# Design review: a minibinder against LolB

The target was the outer-membrane lipoprotein LolB from Jeongeupia.

Target sequence: MRRIAVLLAAGALLAGCATPPPAPGELVALGRVSIKRPQGNDYANFVWTWHGAESRLDLNNPLGQTLAQLTLGPNGARYRAADGRALSAADADQLLQDGLGWTVPVNGLAYWLKGEADPASPASIRNTDGVRTIEQAGWRIELSDWRARGAGQPLPRRLHLTRPDLDLRIAISEWQP

Starting binder sequence: MSFLRRLYEELLGFFTEKEKRDIEEEIARVERNGDKDPGDVFAALLLMMIAAARRAQEKQQQQ

Structure prediction before any mutation:
């Protein structure tokens, strides 16, 4: 009994020193997105967090400071810029009323970021030499550089999304978990 | 009126005239397609958020 108690106490101490596991149902992608158009090119660093029915997209500068944040959820949307501008609570309520039935425009992208087709519309999927190609809703989505994950499916670290006159490139530096 | 159009109108004060043209084209594309395509919606959102972030960063650097 003493040997078992010592082993359990040592295991508890090791678990206490480990990084806490992410909350159940939470997924985080850290990366950079580039958007190329005939009108010009833009890019941003981002952190995208999904938890339950809510998601939050932070756009950051290279030093990691949040410049803009959009939160989307079942109760509508909230936007905040670093200069302190935000939609008021009344504006958020009105956006919810006007946008009822458009719950999460980014949920479909969350499927694509995870290497899946959005279930809301038909898709064609091909897999060749470590590249998955999804054609859906007028977009071509090429996914590569797959990162293994413990109990989950592998996640892509590079995404190239194209439609006529628009090119999106996403490089994910870290998935959590 | 679509959610994207509503959000655009709430954020108008952040945008330059060039950014307004770019964002309007993307919102119009979503409205013309009659489809809540996640790629098209994301492009419009991304353009709006990048424009707003650029304006906020410029303001911080001038203070």
């Amino acid at each position: 009994m003493r040997r078992i108690a010592v082993l359990l106490a040592a295991g508890a101490l090791l678990a206490g020193c480990a990084t806490p596991p992410p909350a159940p149902g939470e997924l985080v992608a850290l990366g950079r997105v580039s958007i190329k158009r005939p009108q010009g090119n833009d890019y941003a660093n981002f952190v995208w967090t999904w938890h339950g029915a809510e998601s939050r997209l932070d756009l950051n500068n290279p030093l990691g400071q949040t410049l803009a944040q959009l939160t989307l959820g079942p109760n509508g949307a909230r936007y905040r810029a670093a200069d302190g501008r935000a939609l008021s609570a009344a504006d958020a309520d009105q956006l919810l009323q006007d946008g009822l039935g458009w719950t999460v425009p980014v949920n479909g992208l969350a499927y694509w970021l995870k290497g899946e087709a959005d279930p809301a519309s038909p898709a064609s999927i091909r897999n060749t030499d470590g590249v998955r190609t999804i054609e859906q809703a007028g977009w071509r989505i090429e996914l590569s550089d797959w990162r293994a994950r413990g109990a989950g499916q592998p996640l892509p670290r590079r995404l190239h999304l194209t439609r006529p006159d628009l090119d999106l490139r996403i490089a994910i530096s870290e998935w959590q978990p | 009126m679509s959610f994207l159009r509503r959000l655009y109108e709430e954020l108008l004060g952040f945008f330059t005239e060039k950014e307004k043209r770019d964002i309007e084209e993307e919102i119009a594309r979503v409205e013309r397609n009659g489809d809540k395509d996640p790629g098209d919606v994301f492009a419009a959102l991304l353009l709006m958020m990048i424009a707003a972030a650029r304006r906020a960063q410029e303001k911080q650097q001038q203070q």

All structures and binding outcomes here were computed, and none was measured.

## The charged edge and the strand carrying LolB Arg37

The prediction for Glu26→Asp, in the binder's second helix, was that binding stayed about the same. Glutamate had formed a salt bridge with LolB Arg163. The shorter aspartate paired with LolB Arg37 instead, while binder Asp22 lost its own bridge to that arginine. The starting design remained the current lead.

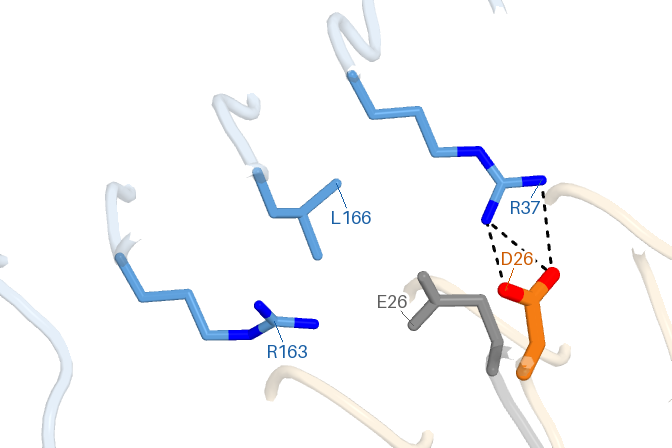
Glu26→Asp beside LolB Arg37 and Arg163, with the old side chain gray, the new one orange and target residues blue. Dashes in these pictures mark polar contacts in a single prediction; the text goes by what most predictions agree on, which may be fewer bonds.

With Leu47→Phe, in the third helix, the binder's predicted hold loosened greatly. Leucine had rested against LolB Ile35 and Arg37. The rigid ring may have been too bulky there, but the variant could not be placed reliably on the target. Leucine stayed.

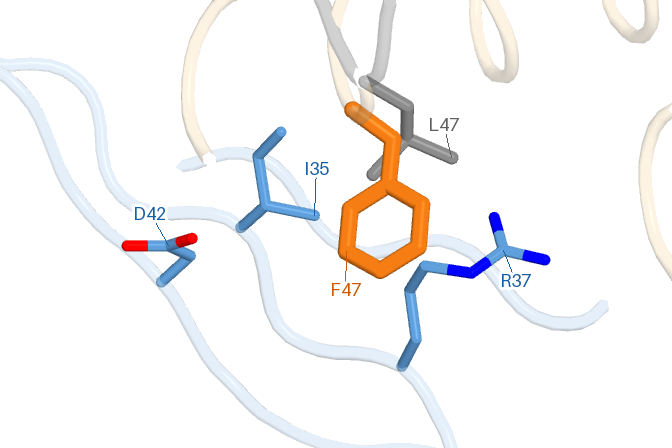
Leu47→Phe with LolB Ile35, Arg37 and Asp42.

## The flanking helices

There was reason to expect stronger binding from Phe14→Glu, in the first helix. Phenylalanine had lain against LolB Asp83 and Arg85, whereas glutamate formed a salt bridge with Arg85. That pairing apparently outweighed the nearby negative charge of Asp83, and the variant became the current lead.

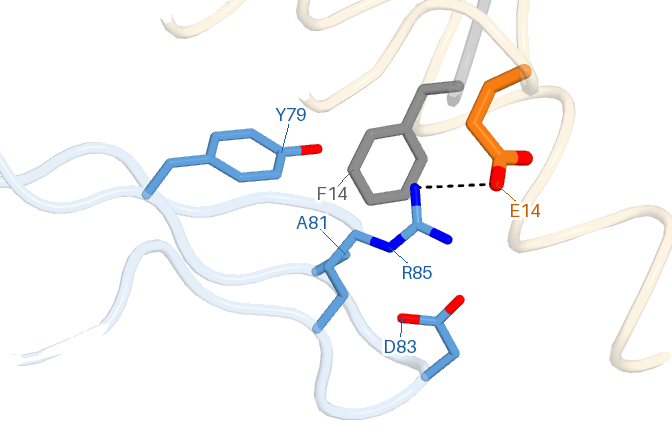
Phe14→Glu with LolB Asp83 and Arg85.

The Glu25→Tyr variant was also predicted to bind better, and was carried forward. This second-helix position gave up a hydrogen bond to LolB Gln39 and only grazed LolB Arg163, which hardly explained the gain. Elsewhere, binder Val41 and Leu45 gained contact with LolB Trp102, so a shift in seating may have contributed.

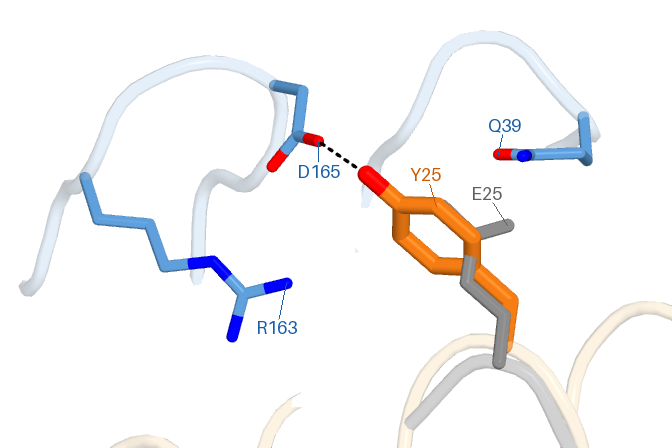
Glu25→Tyr with LolB Gln39, Arg163 and Asp165.

The expectation for Glu10→Phe was that it strengthened binding. Glutamate, on the first helix, had touched only LolB Leu87. Phenylalanine spread across LolB Tyr79, Arg85, Ala86 and Leu87, with a backbone hydrogen bond to Arg85. This partly nonpolar surface seemed to suit a ring better than a charge, and Phe10 joined Glu14 and Tyr25 in the current lead.

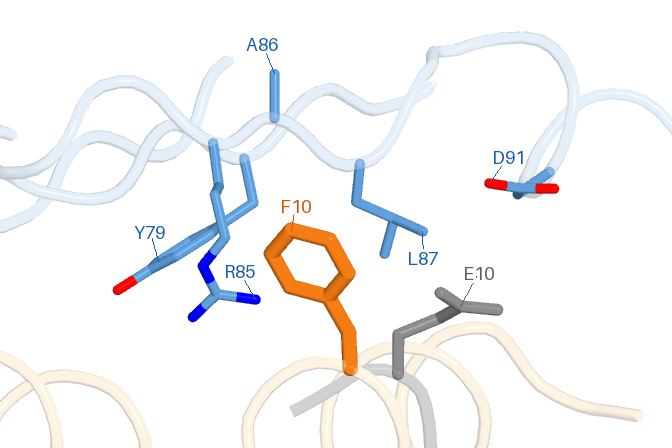
Glu10→Phe with LolB Tyr79, Arg85, Ala86 and Leu87.

## The third helix and its surroundings

With Ala51→Leu, the modelled hold on the target was essentially unchanged. Alanine had made no lasting contact, and leucine only brushed LolB Asp42, a poor partner for a nonpolar side chain. The variant was not adopted.

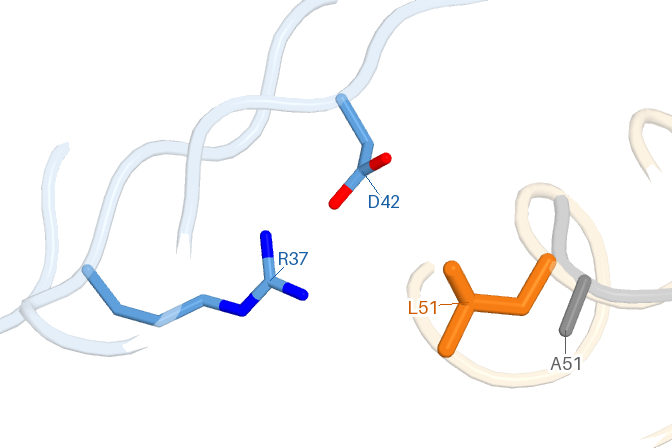
Ala51→Leu with LolB Arg37 and Asp42.

There was reason to expect that Met49→Trp made binding much weaker. Methionine had nestled among LolB Leu57, Leu59, Ala68, Gln69, Leu70 and Tyr79, and tryptophan lost touch with Ala68 and Gln69. A flexible chain probably followed this pocket better than a broad, flat ring could, so Met49 stayed.

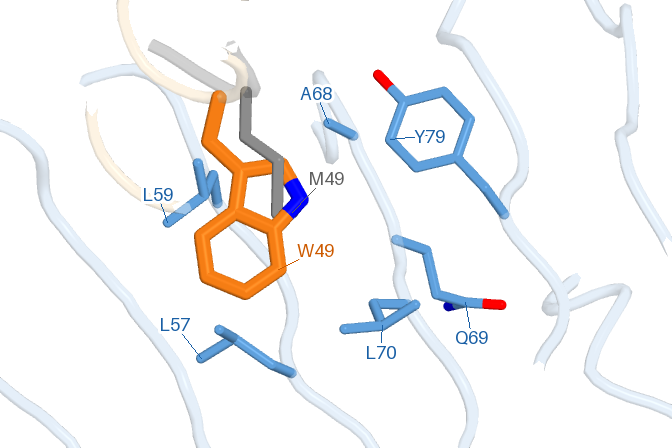
Met49→Trp with LolB Leu57, Leu59, Ala68, Gln69, Leu70 and Tyr79.

As for Phe42→Tyr/Leu47→Trp/Ile50→Tyr/Gln60→Trp, it was predicted to bind far worse and was set aside. Phe42 had sat against LolB Trp48, Leu109 and Leu168. Tyr42 left Trp48 and Leu168, and hydrogen-bonded to LolB Asp118 and the backbone of Pro105 and Gly108. Trp47 exchanged LolB Ile35 for Arg37 and Gln39, Tyr50 added a hydrogen bond to the backbone of LolB Tyr43, and Trp60 settled against LolB Asn61, Gln65 and Leu67. The new contacts may not have repaid the loss of nonpolar packing, but no single mutation could be blamed.

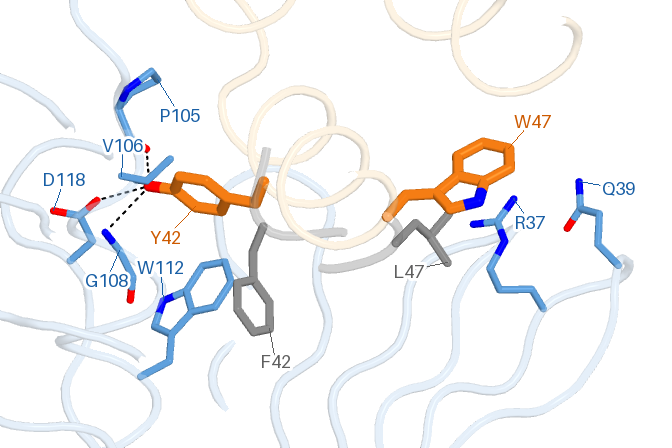
Phe42→Tyr/Leu47→Trp with LolB Arg37, Gln39, Pro105, Gly108 and Asp118.

The prediction for Phe10→Arg/Lys18→Arg/Arg29→Lys/Asp40→His was that it weakened binding severely, and the current lead stood. No dependable bound arrangement emerged. The variant removed both the Phe10 ring and the Asp40 charge that had paired with LolB Arg163, either a plausible cost. The milder swaps affected Lys18, which had bonded to the backbone of LolB Gln39, and Arg29, which had lain beside LolB Arg163.

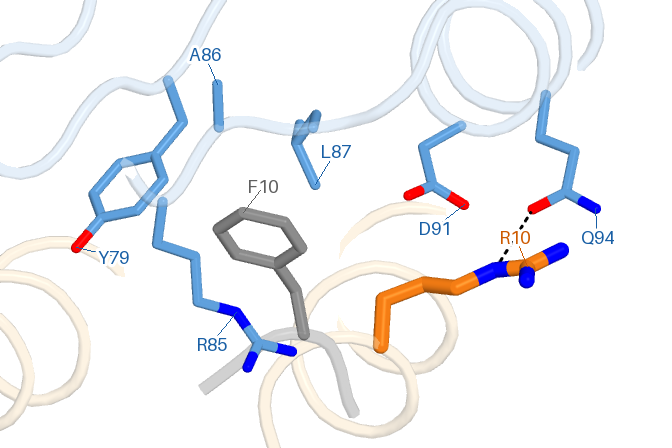
Phe10→Arg with LolB Tyr79, Arg85, Ala86 and Leu87.

With Ala43→Trp, the computed hold stayed about the same. Alanine had only skimmed the target, while tryptophan reached LolB Ile35, Arg37, Leu166 and Leu168. Binder Leu46 lost its contact with Ile35, so the ring may have redistributed packing more than it added any. Alanine was kept.

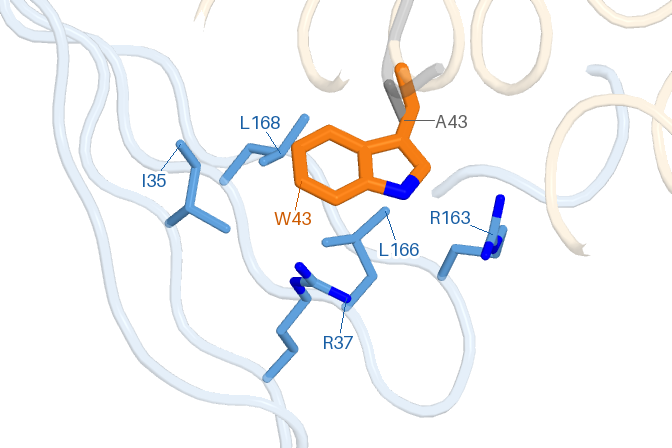
Ala43→Trp with LolB Ile35, Arg37, Leu166 and Leu168.

## The second helix and the following loop

Arg29→Ile was expected to make binding neither stronger nor weaker. Isoleucine kept the contact with LolB Arg163 while removing a positive charge beside it, which suggested that the repulsion had cost little. The current lead was unchanged.

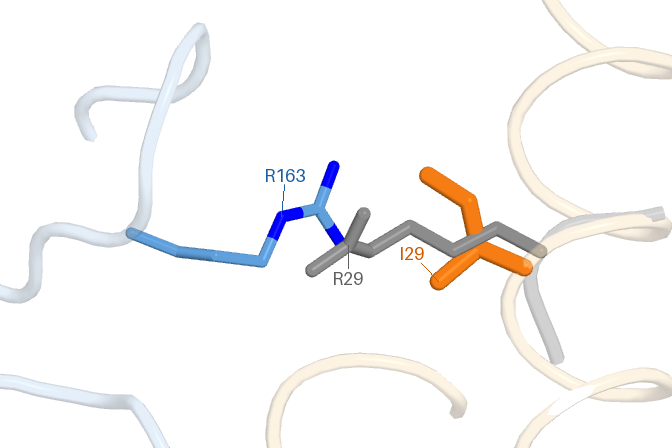
Arg29→Ile with LolB Arg163.

The Asp22→Glu variant bound about equally well in the prediction and was not kept. Both acids formed a salt bridge with LolB Arg37 and touched LolB Gln39. Glutamate also avoided the like charge of LolB Asp42, without evident benefit.

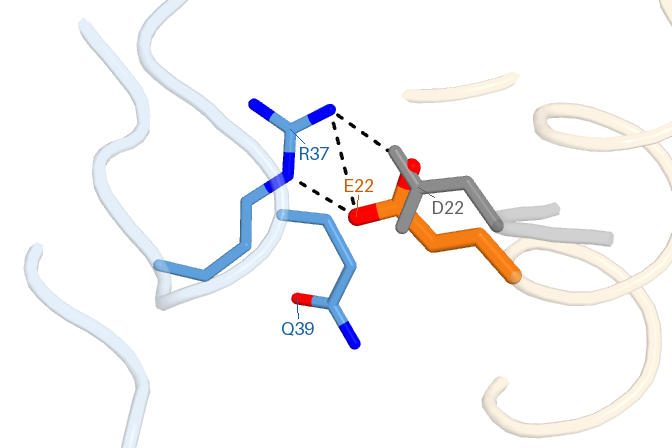
Asp22→Glu with LolB Arg37 and Gln39.

The expectation for Asp35→Asn was that it left binding much as it was. Either loop residue made only glancing contact with LolB Gly101 and Pro105, so the charge presumably had little to act on. The mutation was dropped.

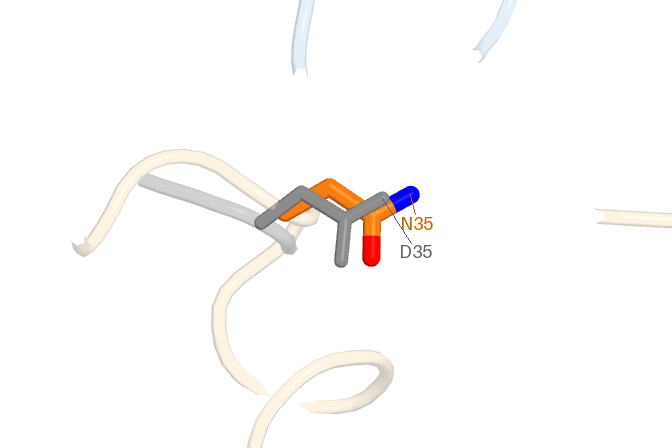
Asp35→Asn, with no target residue near enough to draw.

## The nonpolar faces of the first and third helices

With Phe42→Leu, the predicted hold was about the same. Leucine met LolB Trp48, Leu109 and Leu168 just as phenylalanine had, suggesting that this pocket did not require an aromatic ring. The current lead kept Phe42.

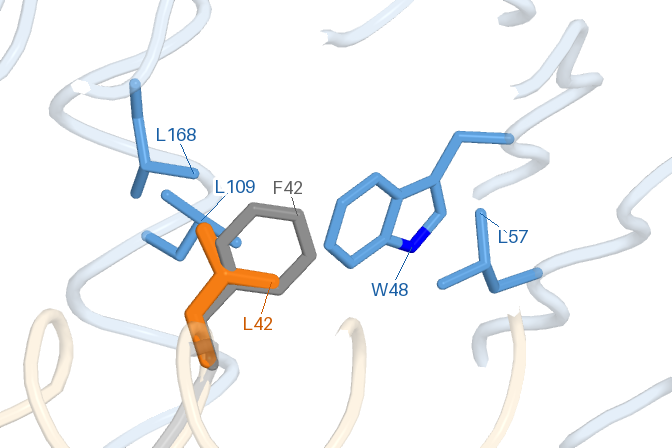
Phe42→Leu with LolB Trp48, Leu109 and Leu168.

There was reason to expect far weaker binding from Pro38→Gln/Ala43→Thr/Ile50→Val/Ala52→Gly, which was not kept. Gln38 gained hydrogen bonds to LolB Asp118 and the backbone of Leu109, but lost proline's contact with LolB Trp112. Val50 still reached LolB Asp42 but no longer Tyr43 or Ala44. Thr43 leaned on LolB Leu166, and Gly52, like alanine, scarcely met LolB Tyr79. Lost packing and glycine's tendency to destabilize helices were both possible causes, and could not be separated.

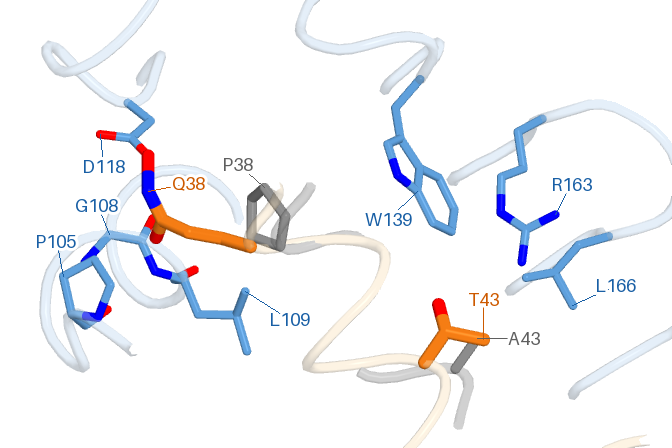
Pro38→Gln/Ala43→Thr with LolB Pro105, Gly108, Leu109, Asp118 and Leu166.

As for Leu4→Met, its modelled binding was about level with the current lead's. Neither side chain kept a steady contact with the target, which probably explained the indifference. Leucine stayed.

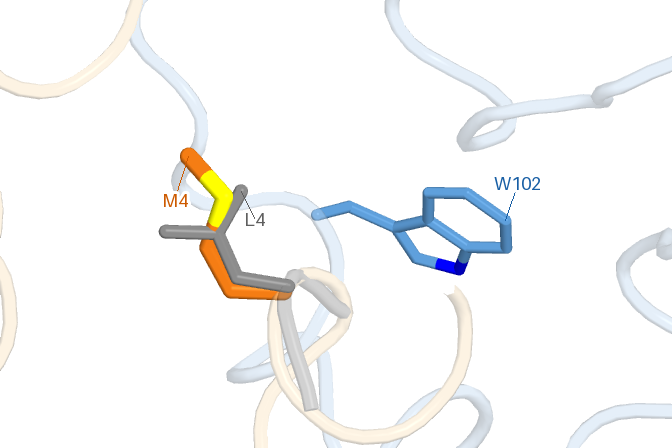
Leu4→Met with LolB Trp102.

The prediction for Leu7→Val, a turn further along the first helix, was that it weakened binding. Leucine had pressed against LolB Tyr79 and Leu87, whereas valine only grazed Leu87. The shorter side chain apparently could not span the gap, and Leu7 was retained.

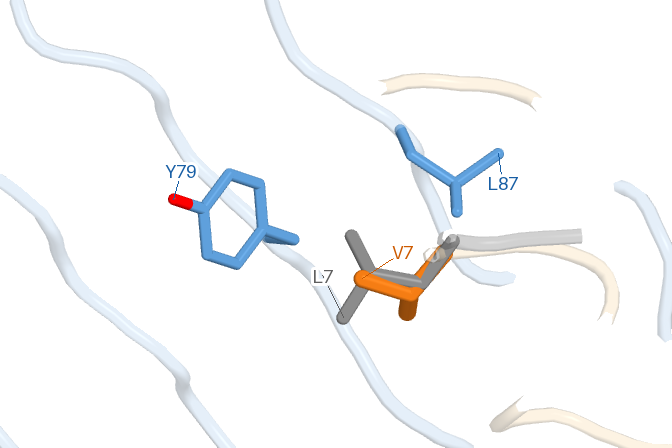
Leu7→Val with LolB Tyr79 and Leu87.

## The loop and the helices on either side

With Arg29→Lys/Asp35→Tyr/Asp37→Asn/Ala51→Leu, the predicted hold tightened, and all four mutations entered the current lead. In the loop, Asn37 kept aspartate's hydrogen bond to LolB Trp139 and added one to the backbone of LolB Ala137, plausibly because an amide can donate as well as accept. Tyr35 lightly touched LolB Leu100, Lys29 stayed against LolB Arg163, and Leu51 rested on LolB Asp42. Binder Tyr25 and Ala43 also gained contact with LolB Asp165 and Trp139, respectively. Ala51→Leu alone had made no clear difference, and the gain could be assigned only to the combination.

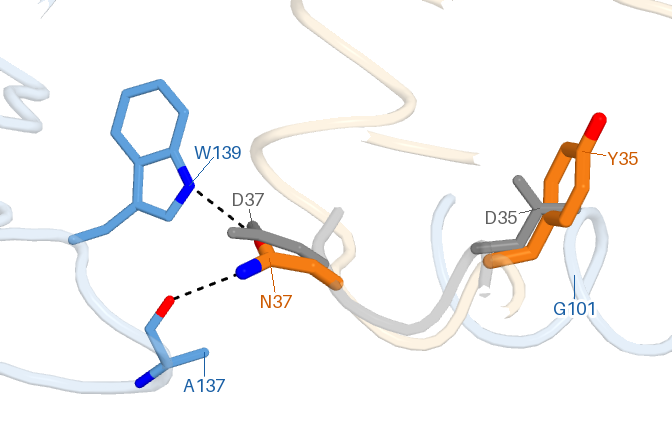
Asp37→Asn/Asp35→Tyr with LolB Gly101, Ala137 and Trp139.

There was reason to expect that Asp22→Glu/Lys29→Arg/Leu45→Arg/Ile50→Val made binding much weaker. The variant had no trustworthy placement and was set aside. Glu22 and Arg29 had each been tolerated earlier, so suspicion fell on the other mutations, though neither was isolated. Arg45 put a charge where leucine had met LolB Leu70, and Val50 shortened a side chain that had lain against LolB Asp42 and Tyr43.

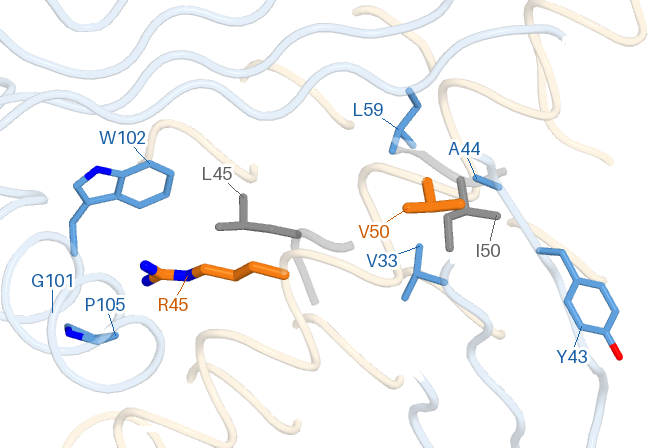
Ile50→Val/Leu45→Arg laid onto the earlier design's pose, with LolB Val33, Tyr43, Ala44, Leu59, Trp102 and Pro105.

## The whole interface

The best design carried Glu10→Phe/Phe14→Glu/Glu25→Tyr/Arg29→Lys/Asp35→Tyr/Asp37→Asn/Ala51→Leu. It was predicted to bind far better than the start, with a confidently modelled interface.

Final binder sequence: MSFLRRLYEFLLGEFTEKEKRDIEYEIAKVERNGYKNPGDVFAALLLMMILAARRAQEKQQQQ

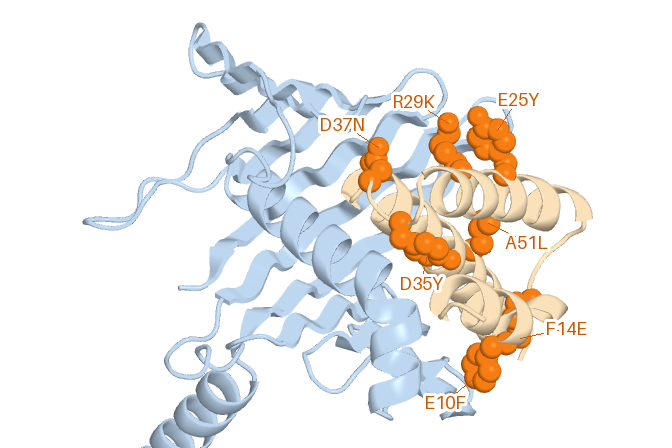
The final complex, with LolB pale blue, the binder pale orange and side chains that differ from the start as orange spheres.

The predictions favored a third helix with closely fitted nonpolar side chains. Flexible Met49 suited the pocket around LolB Leu57, Leu59 and Leu70, Leu47 suited LolB Ile35 and Arg37, and either phenylalanine or leucine served at position 42 near LolB Trp48. Binder Pro38, Leu45 and Ile50 also lined this face, although they were changed only in combinations.

On the first helix, the predictions favored leucine's reach at position 7, a ring at 10 over LolB Tyr79 and Leu87, and an acid at 14 facing LolB Arg85. On the second helix they favored Tyr25, which hydrogen-bonded to LolB Asp165 in the final complex. That complex also paired binder Asp22 with LolB Arg37, binder Glu26 and Asp40 with LolB Arg163, and binder Asn37 with LolB Ala137 and Trp139.

Predicted binding suffered with large rings at binder positions 47 and 49 and with a shorter side chain at 7. Tyr42, Arg45, Val50 and the loss of Asp40 warranted caution, on the evidence of combined mutations only. The single swaps tried at positions 4, 22, 26, 29, 35, 43 and 51 changed little. Extra bulk or hydrogen bonds did not reliably help, and the predicted gains came from variants that altered the flanks while leaving the nonpolar core intact.